The target is a DUF3788 domain-containing protein from Clostridia.

Target sequence: MTELERVSHETMVFMRGKYRLDEMGDGKDELKFRQGKKTLLTVYTREDRFDFMIIFGKAEREAFETRREEFSPWVREVYDGSKTYHDGKWMMFGVDSVKRLEEIKPLILMKKRPNRKPPLEEKDFADGQRFAIHTDSYTADEITQAIL

Starting antibody Fv, with each chain numbered sequentially: VH: QVQLQQSDAELVKPGASVKISCKASGYAFPFLYSHWAKQKPEQGLEWIGYISLYFGNTKYNEKFKGKATLTADKSSSTAYMQLNSLTSEDSAVYFCKRRFSSHWGQGTTLTVSS VL: DIQMTQSPASLSVSVGETVTITCRASENIDKSRAWYQQKQGKSPQLLVYATSKLADGVPSRFSGSGSGTQYSLKINSLQSEDFGSYYCQHSVNGKMTFGGGTRLEIK

Here is the predicted structure of the unmutated complex.
Amino acid sequence: MTELERVSHETMVFMRGKYRLDEMGDGKDELKFRQGKKTLLTVYTREDRFDFMIIFGKAEREAFETRREEFSPWVREVYDGSKTYHDGKWMMFGVDSVKRLEEIKPLILMKKRPNRKPPLEEKDFADGQRFAIHTDSYTADEITQAIL
Amino acid sequence: QVQLQQSDAELVKPGASVKISCKASGYAFPFLYSHWAKQKPEQGLEWIGYISLYFGNTKYNEKFKGKATLTADKSSSTAYMQLNSLTSEDSAVYFCKRRFSSHWGQGTTLTVSS
Amino acid sequence: DIQMTQSPASLSVSVGETVTITCRASENIDKSRAWYQQKQGKSPQLLVYATSKLADGVPSRFSGSGSGTQYSLKINSLQSEDFGSYYCQHSVNGKMTFGGGTRLEIK
């Protein structure tokens, strides 16, 4: 087993266990976890890590500032260095270990309270499939900025 | 831990088709690819292509376009490879592998005999 | 497409020796470098991923290194269970490319 294998597995357990959501991907390296038109998390698979993109709107940024000390120094550094666009602050986290994954889970929980009641049966881990439709989510410029 | 179980060895005649399966046990990340590779006796590994188990997207090595067709059944966590128009050159061991996995499937031996 | 040259093709060595296997790519590659061990009649097993990280259960006598167009697998203090074939591998855009292999035989 590799750390990347652990990260991928634990991400799915966490996201599917906490949320009722759709999973949308481009069939290559992008997976979005969505509720309706809102994206909770986007995961990009890289050759040696996962890049986790989380977008905070104004309310979420205000909540972060009141709870800033609850987050790791790394999370605070990425937050502070991230640019705010018209649809929110785009944060990109490089995750290559379970430790890093645990550090970002509180951000996901802040963006959306869980809406599943654990424990889950296997059927509750719905494969939530749709082939990706990128044009519904972002402009070409926004996608390019997020990937960088 | 994820384990990959491949279908049994096949003995087939030239010109036939065969479908090899690769079933994953354990939990899997939906966009991780199931890769396939060919190995002829005492030869190296040759990548055939991949399929996304849950999204169905494929990519092929150009050498195997038209020879191999990759499909998946996400409800059973099973990937399939169909090989068409078989010749003796297709006699090999075929392996499946998940992205980032430390282990491969056990291999499926295909023998094409005249 | 990126071409890979793996050397040596075969090697006959004694237990306790140190072995280095090398792969060279036709162009600069990123951190997607990996090494596999394959015992005769068995499937390949991952030794090294991301250039230098060991997979679980791989002994510390194995190490990976490299940058640019070249990367290597080193086996310190070779053990009898280390015989078999070794393959380098890289991935780009989902495509896998394997080196030609190295057959390691124990005297």
């Amino acid at each position: 087993m590799t750390e990347l294998e652990r990260v991928s597995h634990e991400t799915m357990v966490f996201m599917r266990g906490k949320y009722r959501l759709d999973e949308m991907g481009d069939g290559k390296d992008e997976l979005k976890f969505r509720q309706g038109k809102k994206t909770l998390l986007t995961v990009y698979t890289r050759e040696d890590r996962f890049d986790f993109m989380i977008i905070f709107g104004k309310a979420e940024r205000e909540a972060f500032e009141t709870r800033r000390e609850e987050f790791s120094p790394w999370v605070r550094e990425v937050y502070d260095g991230s640019k705010t666009y018209h649809d929110g602050k785009w944060m990109m986290f490089g995750v290559d270990s379970v430790k890093r994954l645990e550090e970002i889970k509180p951000l996901i929980l802040m963006k959306k309270r869980p809406n599943r009641k654990p424990p889950l049966e296997e059927k509750d881990f719905a494969d939530g499939q749709r082939f990706a439709i990128h044009t519904d989510s972002y402009t070409a410029d926004e996608i390019t900025q997020a990937i960088l | 831990q994820v384990q990959l179980q491949q279908s049994d060895a096949e003995l087939v005649k030239p010109g036939a088709s065969v479908k090899i399966s690769c079933k994953a046990s354990g939990y899997a990340f939906p966009f991780l690819y199931s890769h396939w590779a060919k190995q002829k006796p005492e030869q190296g590994l040759e990548w055939i292509g991949y399929i996304s188990l849950y999204f169905g997207n494929t990519k092929y090595n150009e050498k195997f376009k038209g020879k191999a067709t990759l499909t998946a059944d996400k409800s059973s966590s099973t990937a399939y490879m169909q090989l068409n128009s078989l010749t003796s050159e297709d006699s090999a061991v075929y392996f499946c592998k998940r992205r980032f996995s430390s282990h491969w499937g056990q291999g499926t031996t295909l023998t094409v005999s005249s | 497409d990126i071409q890979m040259t793996q050397s040596p093709a075969s090697l006959s060595v004694s237990v306790g020796e140190t072995v280095t296997i090398t792969c060279r790519a036709s162009e600069n590659i990123d951190k997607s470098r990996a090494w596999y061990q394959q015992k005769q009649g068995k499937s390949p097993q991952l030794l090294v991923y991301a250039t230098s990280k060991l997979a679980d259960g791989v002994p510390s006598r194995f190490s990976g290194s490299g940058s640019g167009t070249q990367y290597s697998l080193k086996i310190n203090s070779l053990q009898s269970e280390d015989f078999g074939s070794y393959y380098c591998q890289h991935s780009v855009n989902g495509k896998m490319t394997f080196g030609g292999g190295t057959r390691l035989e124990i005297k």

Every structure and change in binding described here was predicted by computation, not measured.

## Round 1: heavy F29K

Heavy F29, in CDR-H1, lay against target S8, T11, M12, L31 and F50. Were the binder to take on F29K, the prediction was a large loss of binding. No reliable pose emerged, probably because a charged lysine suited this largely hydrophobic patch poorly. The starting design remained the parent.

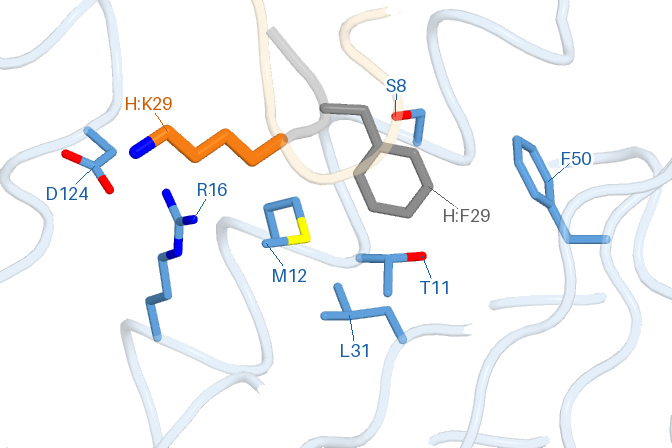
Heavy F29K with target S8, T11, M12, L31 and F50, showing the old side chain in gray, the new one in orange and the target in blue. These views use one predicted model apiece and draw its polar contacts as dashes; the discussion ignores those that don't recur across predictions.

## Round 2: heavy Y54K and N57S

In CDR-H2, heavy Y54 grazed target D127 and Q129, and heavy N57 grazed target G27. Provided both mutations were present, the binder's hold was expected to tighten.

In a shifted pose, K54 formed a salt bridge with target E23, despite the like charge of target R16 nearby. S57 hydrogen-bonded to the G27 backbone, and heavy Y33 and R99 gained polar bonds to target D29. Replacing glancing contacts with defined polar ones probably helped, though neither mutation could be credited alone. Both entered the parent.

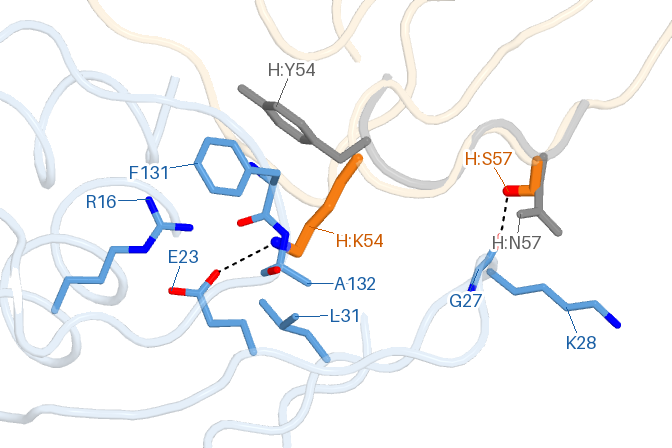
Heavy Y54K and N57S with target R16, E23 and G27, the old binder laid onto the new pose.

## Round 3: heavy A28P

Heavy A28, in CDR-H1, rested on target L148. In predicted binding, A28P left the binder about on par with the parent. The pose moved, P28 only brushed target I147, and heavy F29 left target S8. Position 28 apparently contributed little in this arrangement, and alanine was kept.

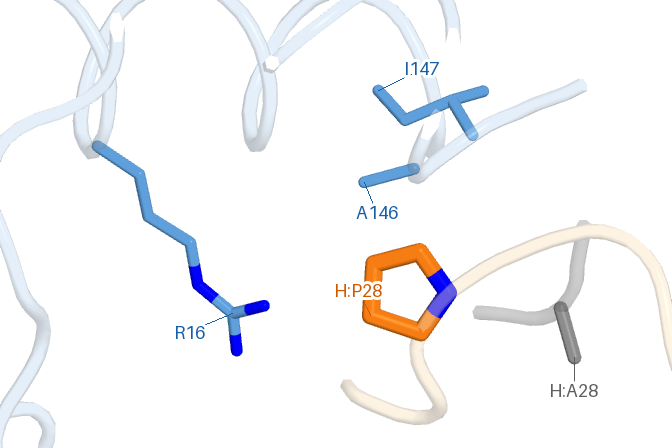
Heavy A28P with target R16, A146 and I147, the old binder laid onto the new pose.

## Round 4: light S32R

Light S32, in CDR-L1, sat against target E47. Modelled binding after S32R deteriorated sharply, and the complex could not be placed with confidence. Arginine might have complemented the acidic target E47 and D48, but perhaps it was too bulky here. Serine stayed.

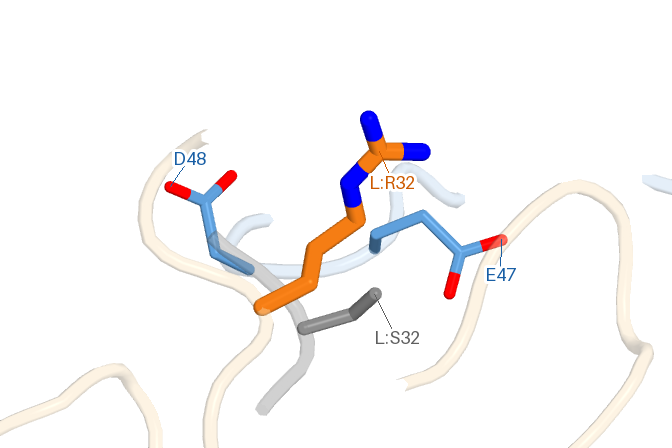
Light S32R with target E47 and D48.

## Round 5: heavy P30L

Heavy P30, in CDR-H1, contacted only target M12. In the P30L variant, predicted recognition of the target improved over the parent.

The pose shifted, and L30 settled between helical target residues S8, T11 and M12 and strand residues F33, V43 and F50, largely the patch first occupied by heavy F29. Its backbone hydrogen-bonded to target S8, and that of heavy A28 to target H9. Leucine probably filled a hydrophobic pocket beyond proline's reach, outweighing the loss of the heavy Y33 and R99 bonds to target D29. P30L was carried forward.

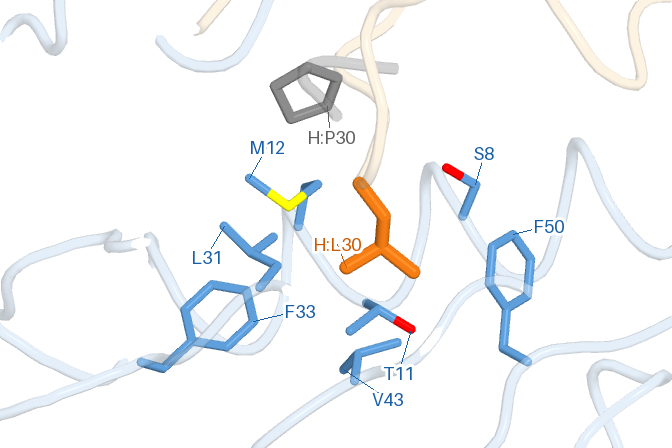
Heavy P30L with target S8, T11, M12, F33, V43 and F50, the old binder laid onto the new pose.

## Round 6: heavy F100H

Heavy F100, in CDR-H3, packed against target L4, E47 and F50, with a backbone hydrogen bond to target T2. Given F100H, the binder was predicted to bind more strongly.

H100 kept the T2, L4 and F50 contacts and added hydrogen bonds to the backbone of target R46 and E47, although heavy R99 and light S91 lost their bonds to that loop. Histidine likely suited this boundary between nonpolar side chains and exposed backbone, since its ring can both pack and hydrogen-bond. F100H joined the parent.

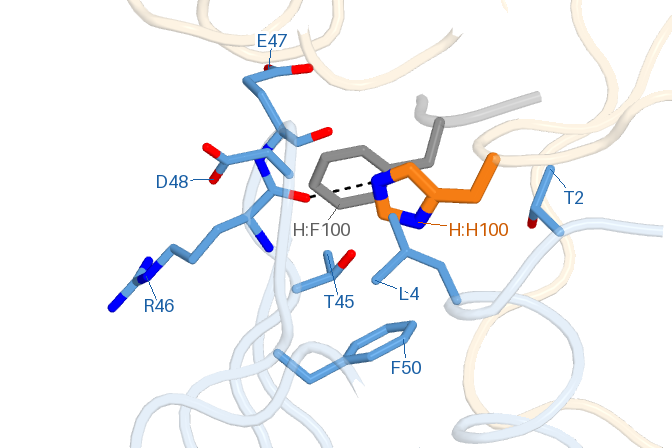
Heavy F100H with target T2, L4, R46, E47 and F50.

## Round 7: heavy A28P

Heavy A28 now touched target M12 and hydrogen-bonded through its backbone to target H9. Were this parent to take on A28P, the predicted result was a large loss of binding.

P28 kept both contacts and reached target I147, but heavy F31 left target Y44, and light S32 lost its hydrogen bond to the target E47 backbone. The local contacts did not explain the loss. Proline, tolerated in round 3, may have strained the loop as it sat after P30L. The parent was unchanged.

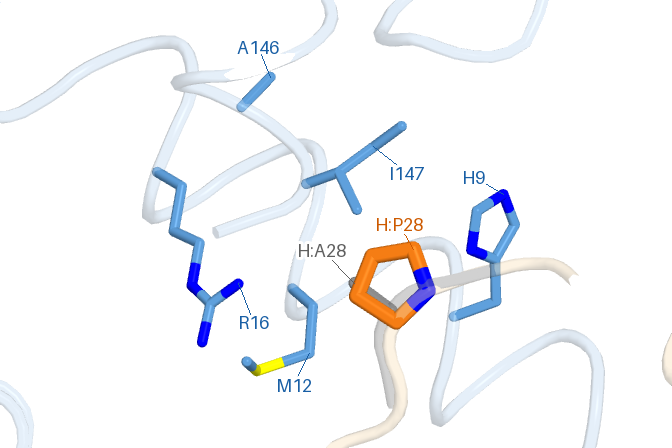
Heavy A28P with target H9, M12 and I147.

## Round 8: heavy L53V and light M96Y

Heavy L53, in CDR-H2, skimmed target L148, while light M96, in CDR-L3, had no lasting target contact. With both mutations present, the binder's hold was expected to loosen.

V53 made no stable contact, and Y96 hydrogen-bonded to target E47. The pose shifted, bringing light D30 near the like-charged E47 and breaking hydrogen bonds from light S32 to E47 and heavy H103 to target E5. These costs may have outweighed the gains, which included a light K31 salt bridge to target D48. The mutations' effects could not be separated, and neither was kept.

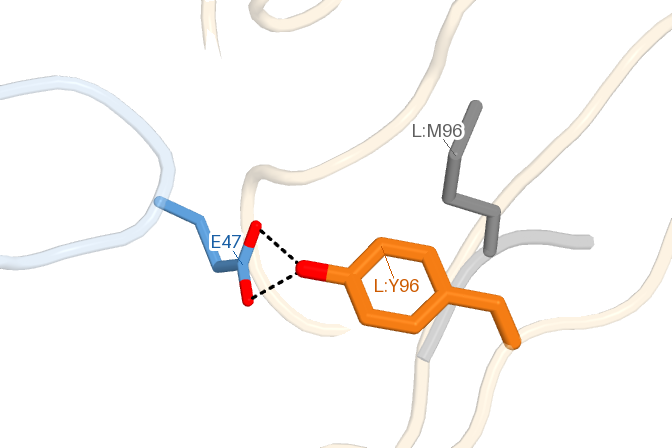
Light M96Y with target E47.

## Round 9: heavy F31L

Heavy F31, in CDR-H1, spread across target D29, E30, L31, V43, Y44, T45 and F50. In computed binding, F31L made the binder far inferior to the parent. In a shifted pose, L31 on the heavy chain reached only target D29 and T45. Leucine probably could not cover the strands as the flat ring had, and new salt bridges elsewhere did not compensate. Phenylalanine stayed.

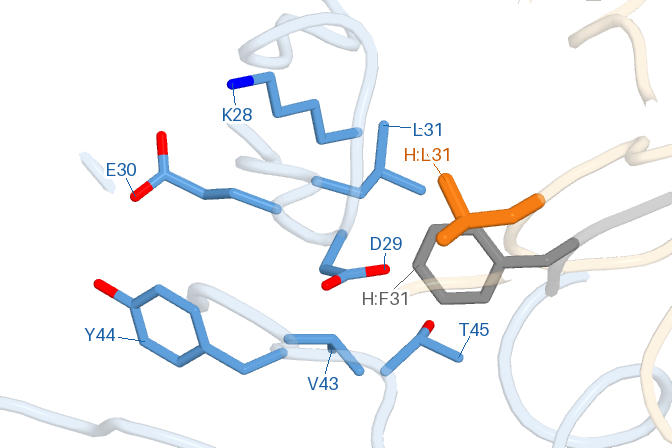
Heavy F31L with target D29, L31, V43, Y44 and T45.

## Round 10: heavy L30F

Heavy L30 occupied the pocket lined by target S8, T11, M12, L31, F33, V43 and F50. Predicted binding after L30F deteriorated greatly.

F30 retained those contacts and reached target F52, but heavy F31 lost target V43 and Y44, and light S32 lost its bond to the target E47 backbone. The larger ring probably crowded its neighbor, so extra contact at one position came at another's expense. Leucine was retained.

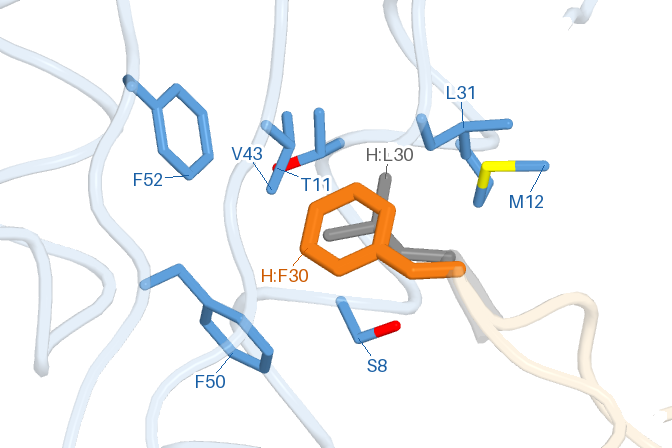
Heavy L30F with target M12, L31, V43, F50 and F52.

## Round 11: heavy A28P and S102A

Heavy A28 contacted target H9 and M12, while heavy S102, in CDR-H3, hydrogen-bonded to the target M1 backbone. In the double variant, modelled recognition was poorer than in the parent.

P28 kept alanine's contacts and added target F125. A102 packed on M1 and made a backbone hydrogen bond to target E5, but heavy H103 lost its bond to E5, and light S32 its bond to the target E47 backbone. The decline was milder than with A28P alone in round 7, hinting that S102A offset some of it. Both mutations were dropped.

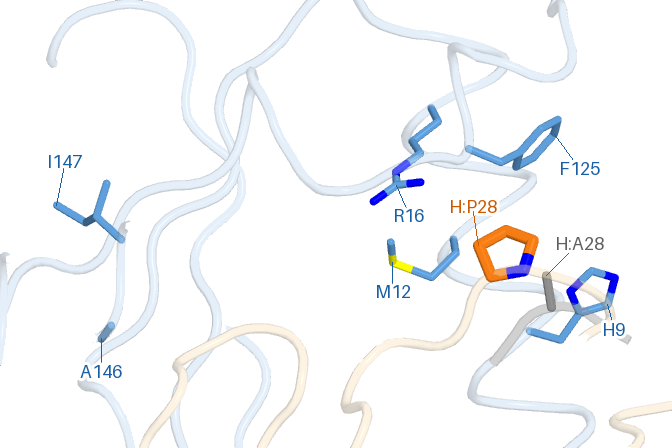
Heavy A28P with target H9, M12 and F125.

## Round 12: heavy G26T and F31I

In CDR-H1, heavy G26 lightly touched target Q145 and I147, and heavy F31 covered the strands around target L31 and V43. With G26T and F31I, the binder was predicted to bind much less strongly.

The pose moved, and T26 merely grazed target A126. I31 retained target D29, E30 and L31 but lost V43, Y44, T45 and F50. This resembled round 9, suggesting that the missing ring mattered, although G26T may have contributed. Neither was adopted.

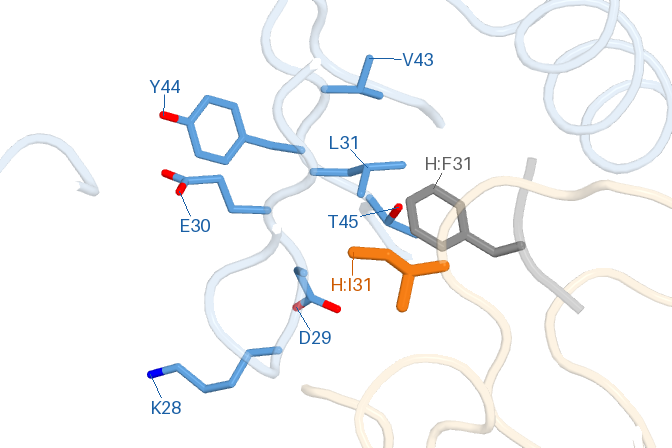
Heavy F31I with target D29, E30, L31, V43, Y44 and T45.

## Round 13: light G94R

Light G94, in CDR-L3, hydrogen-bonded through its backbone to target E47. Were the binder to take on G94R, essentially no change in binding was expected.

R94 kept that bond and added a salt bridge to target D29. However, the pose shifted, and heavy Y27, F31 and L32 lost target M1, Y44 and I147, respectively. Gains and losses apparently cancelled, and glycine stayed.

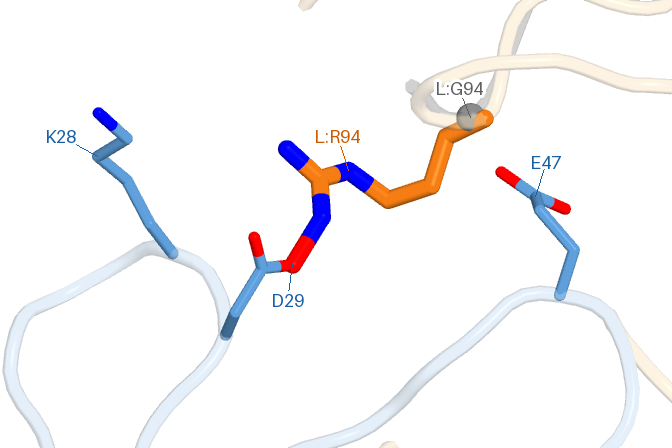
Light G94R with target K28, D29 and E47.

## Round 14: heavy F31Y

Heavy F31 still lay across target D29 to L31, V43 to T45, and F50. With F31Y present, the binder's hold was predicted to loosen severely.

In the altered pose, Y31 only brushed target T45. The added hydroxyl probably lacked room or a bonding partner. Together with the leucine and isoleucine variants, this suggested a need for phenylalanine's particular shape and nonpolar edge. F31Y was discarded.

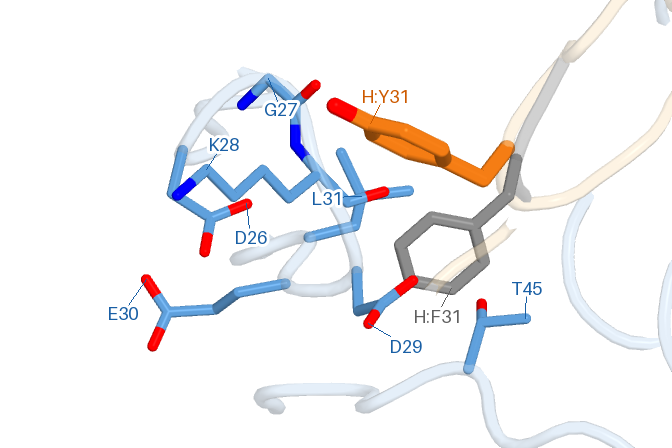
Heavy F31Y with target D29, E30, L31 and T45.

## What the predictions favored

The best design came from round 6 and carried heavy P30L, Y54K, N57S and F100H. It had a confidently modelled interface and was predicted to bind far better than the start.

Final sequence: VH: QVQLQQSDAELVKPGASVKISCKASGYAFLFLYSHWAKQKPEQGLEWIGYISLKFGSTKYNEKFKGKATLTADKSSSTAYMQLNSLTSEDSAVYFCKRRHSSHWGQGTTLTVSS VL: DIQMTQSPASLSVSVGETVTITCRASENIDKSRAWYQQKQGKSPQLLVYATSKLADGVPSRFSGSGSGTQYSLKINSLQSEDFGSYYCQHSVNGKMTFGGGTRLEIK

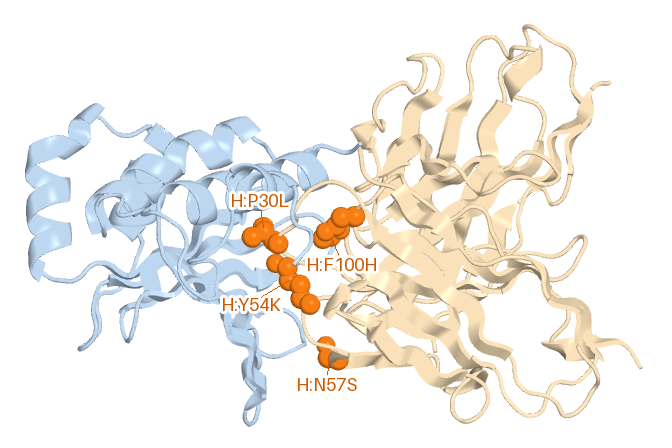
The final complex, with the target in pale blue, the binder in pale orange and side chains that differ from the start as orange spheres.

The predictions favored a hydrophobic center on CDR-H1: leucine at heavy 30 in the pocket around target M12, F33, V43 and F50, and phenylalanine at heavy 31 across the adjoining strands. Around it they favored polar partners: histidine at heavy 100 for the target R46 and E47 backbone and, tested only together, lysine at heavy 54 for target E23 and serine at heavy 57 for target G27. A small serine at light 32 suited the target E47 loop.

They disfavored lysine at heavy 29 in the starting pose, arginine at light 32, phenylalanine at heavy 30, every replacement tried at heavy 31, and proline at heavy 28 once that residue lay against the target helix. Added contacts offered little when they disturbed the central packing or the hydrogen bonds to target E47.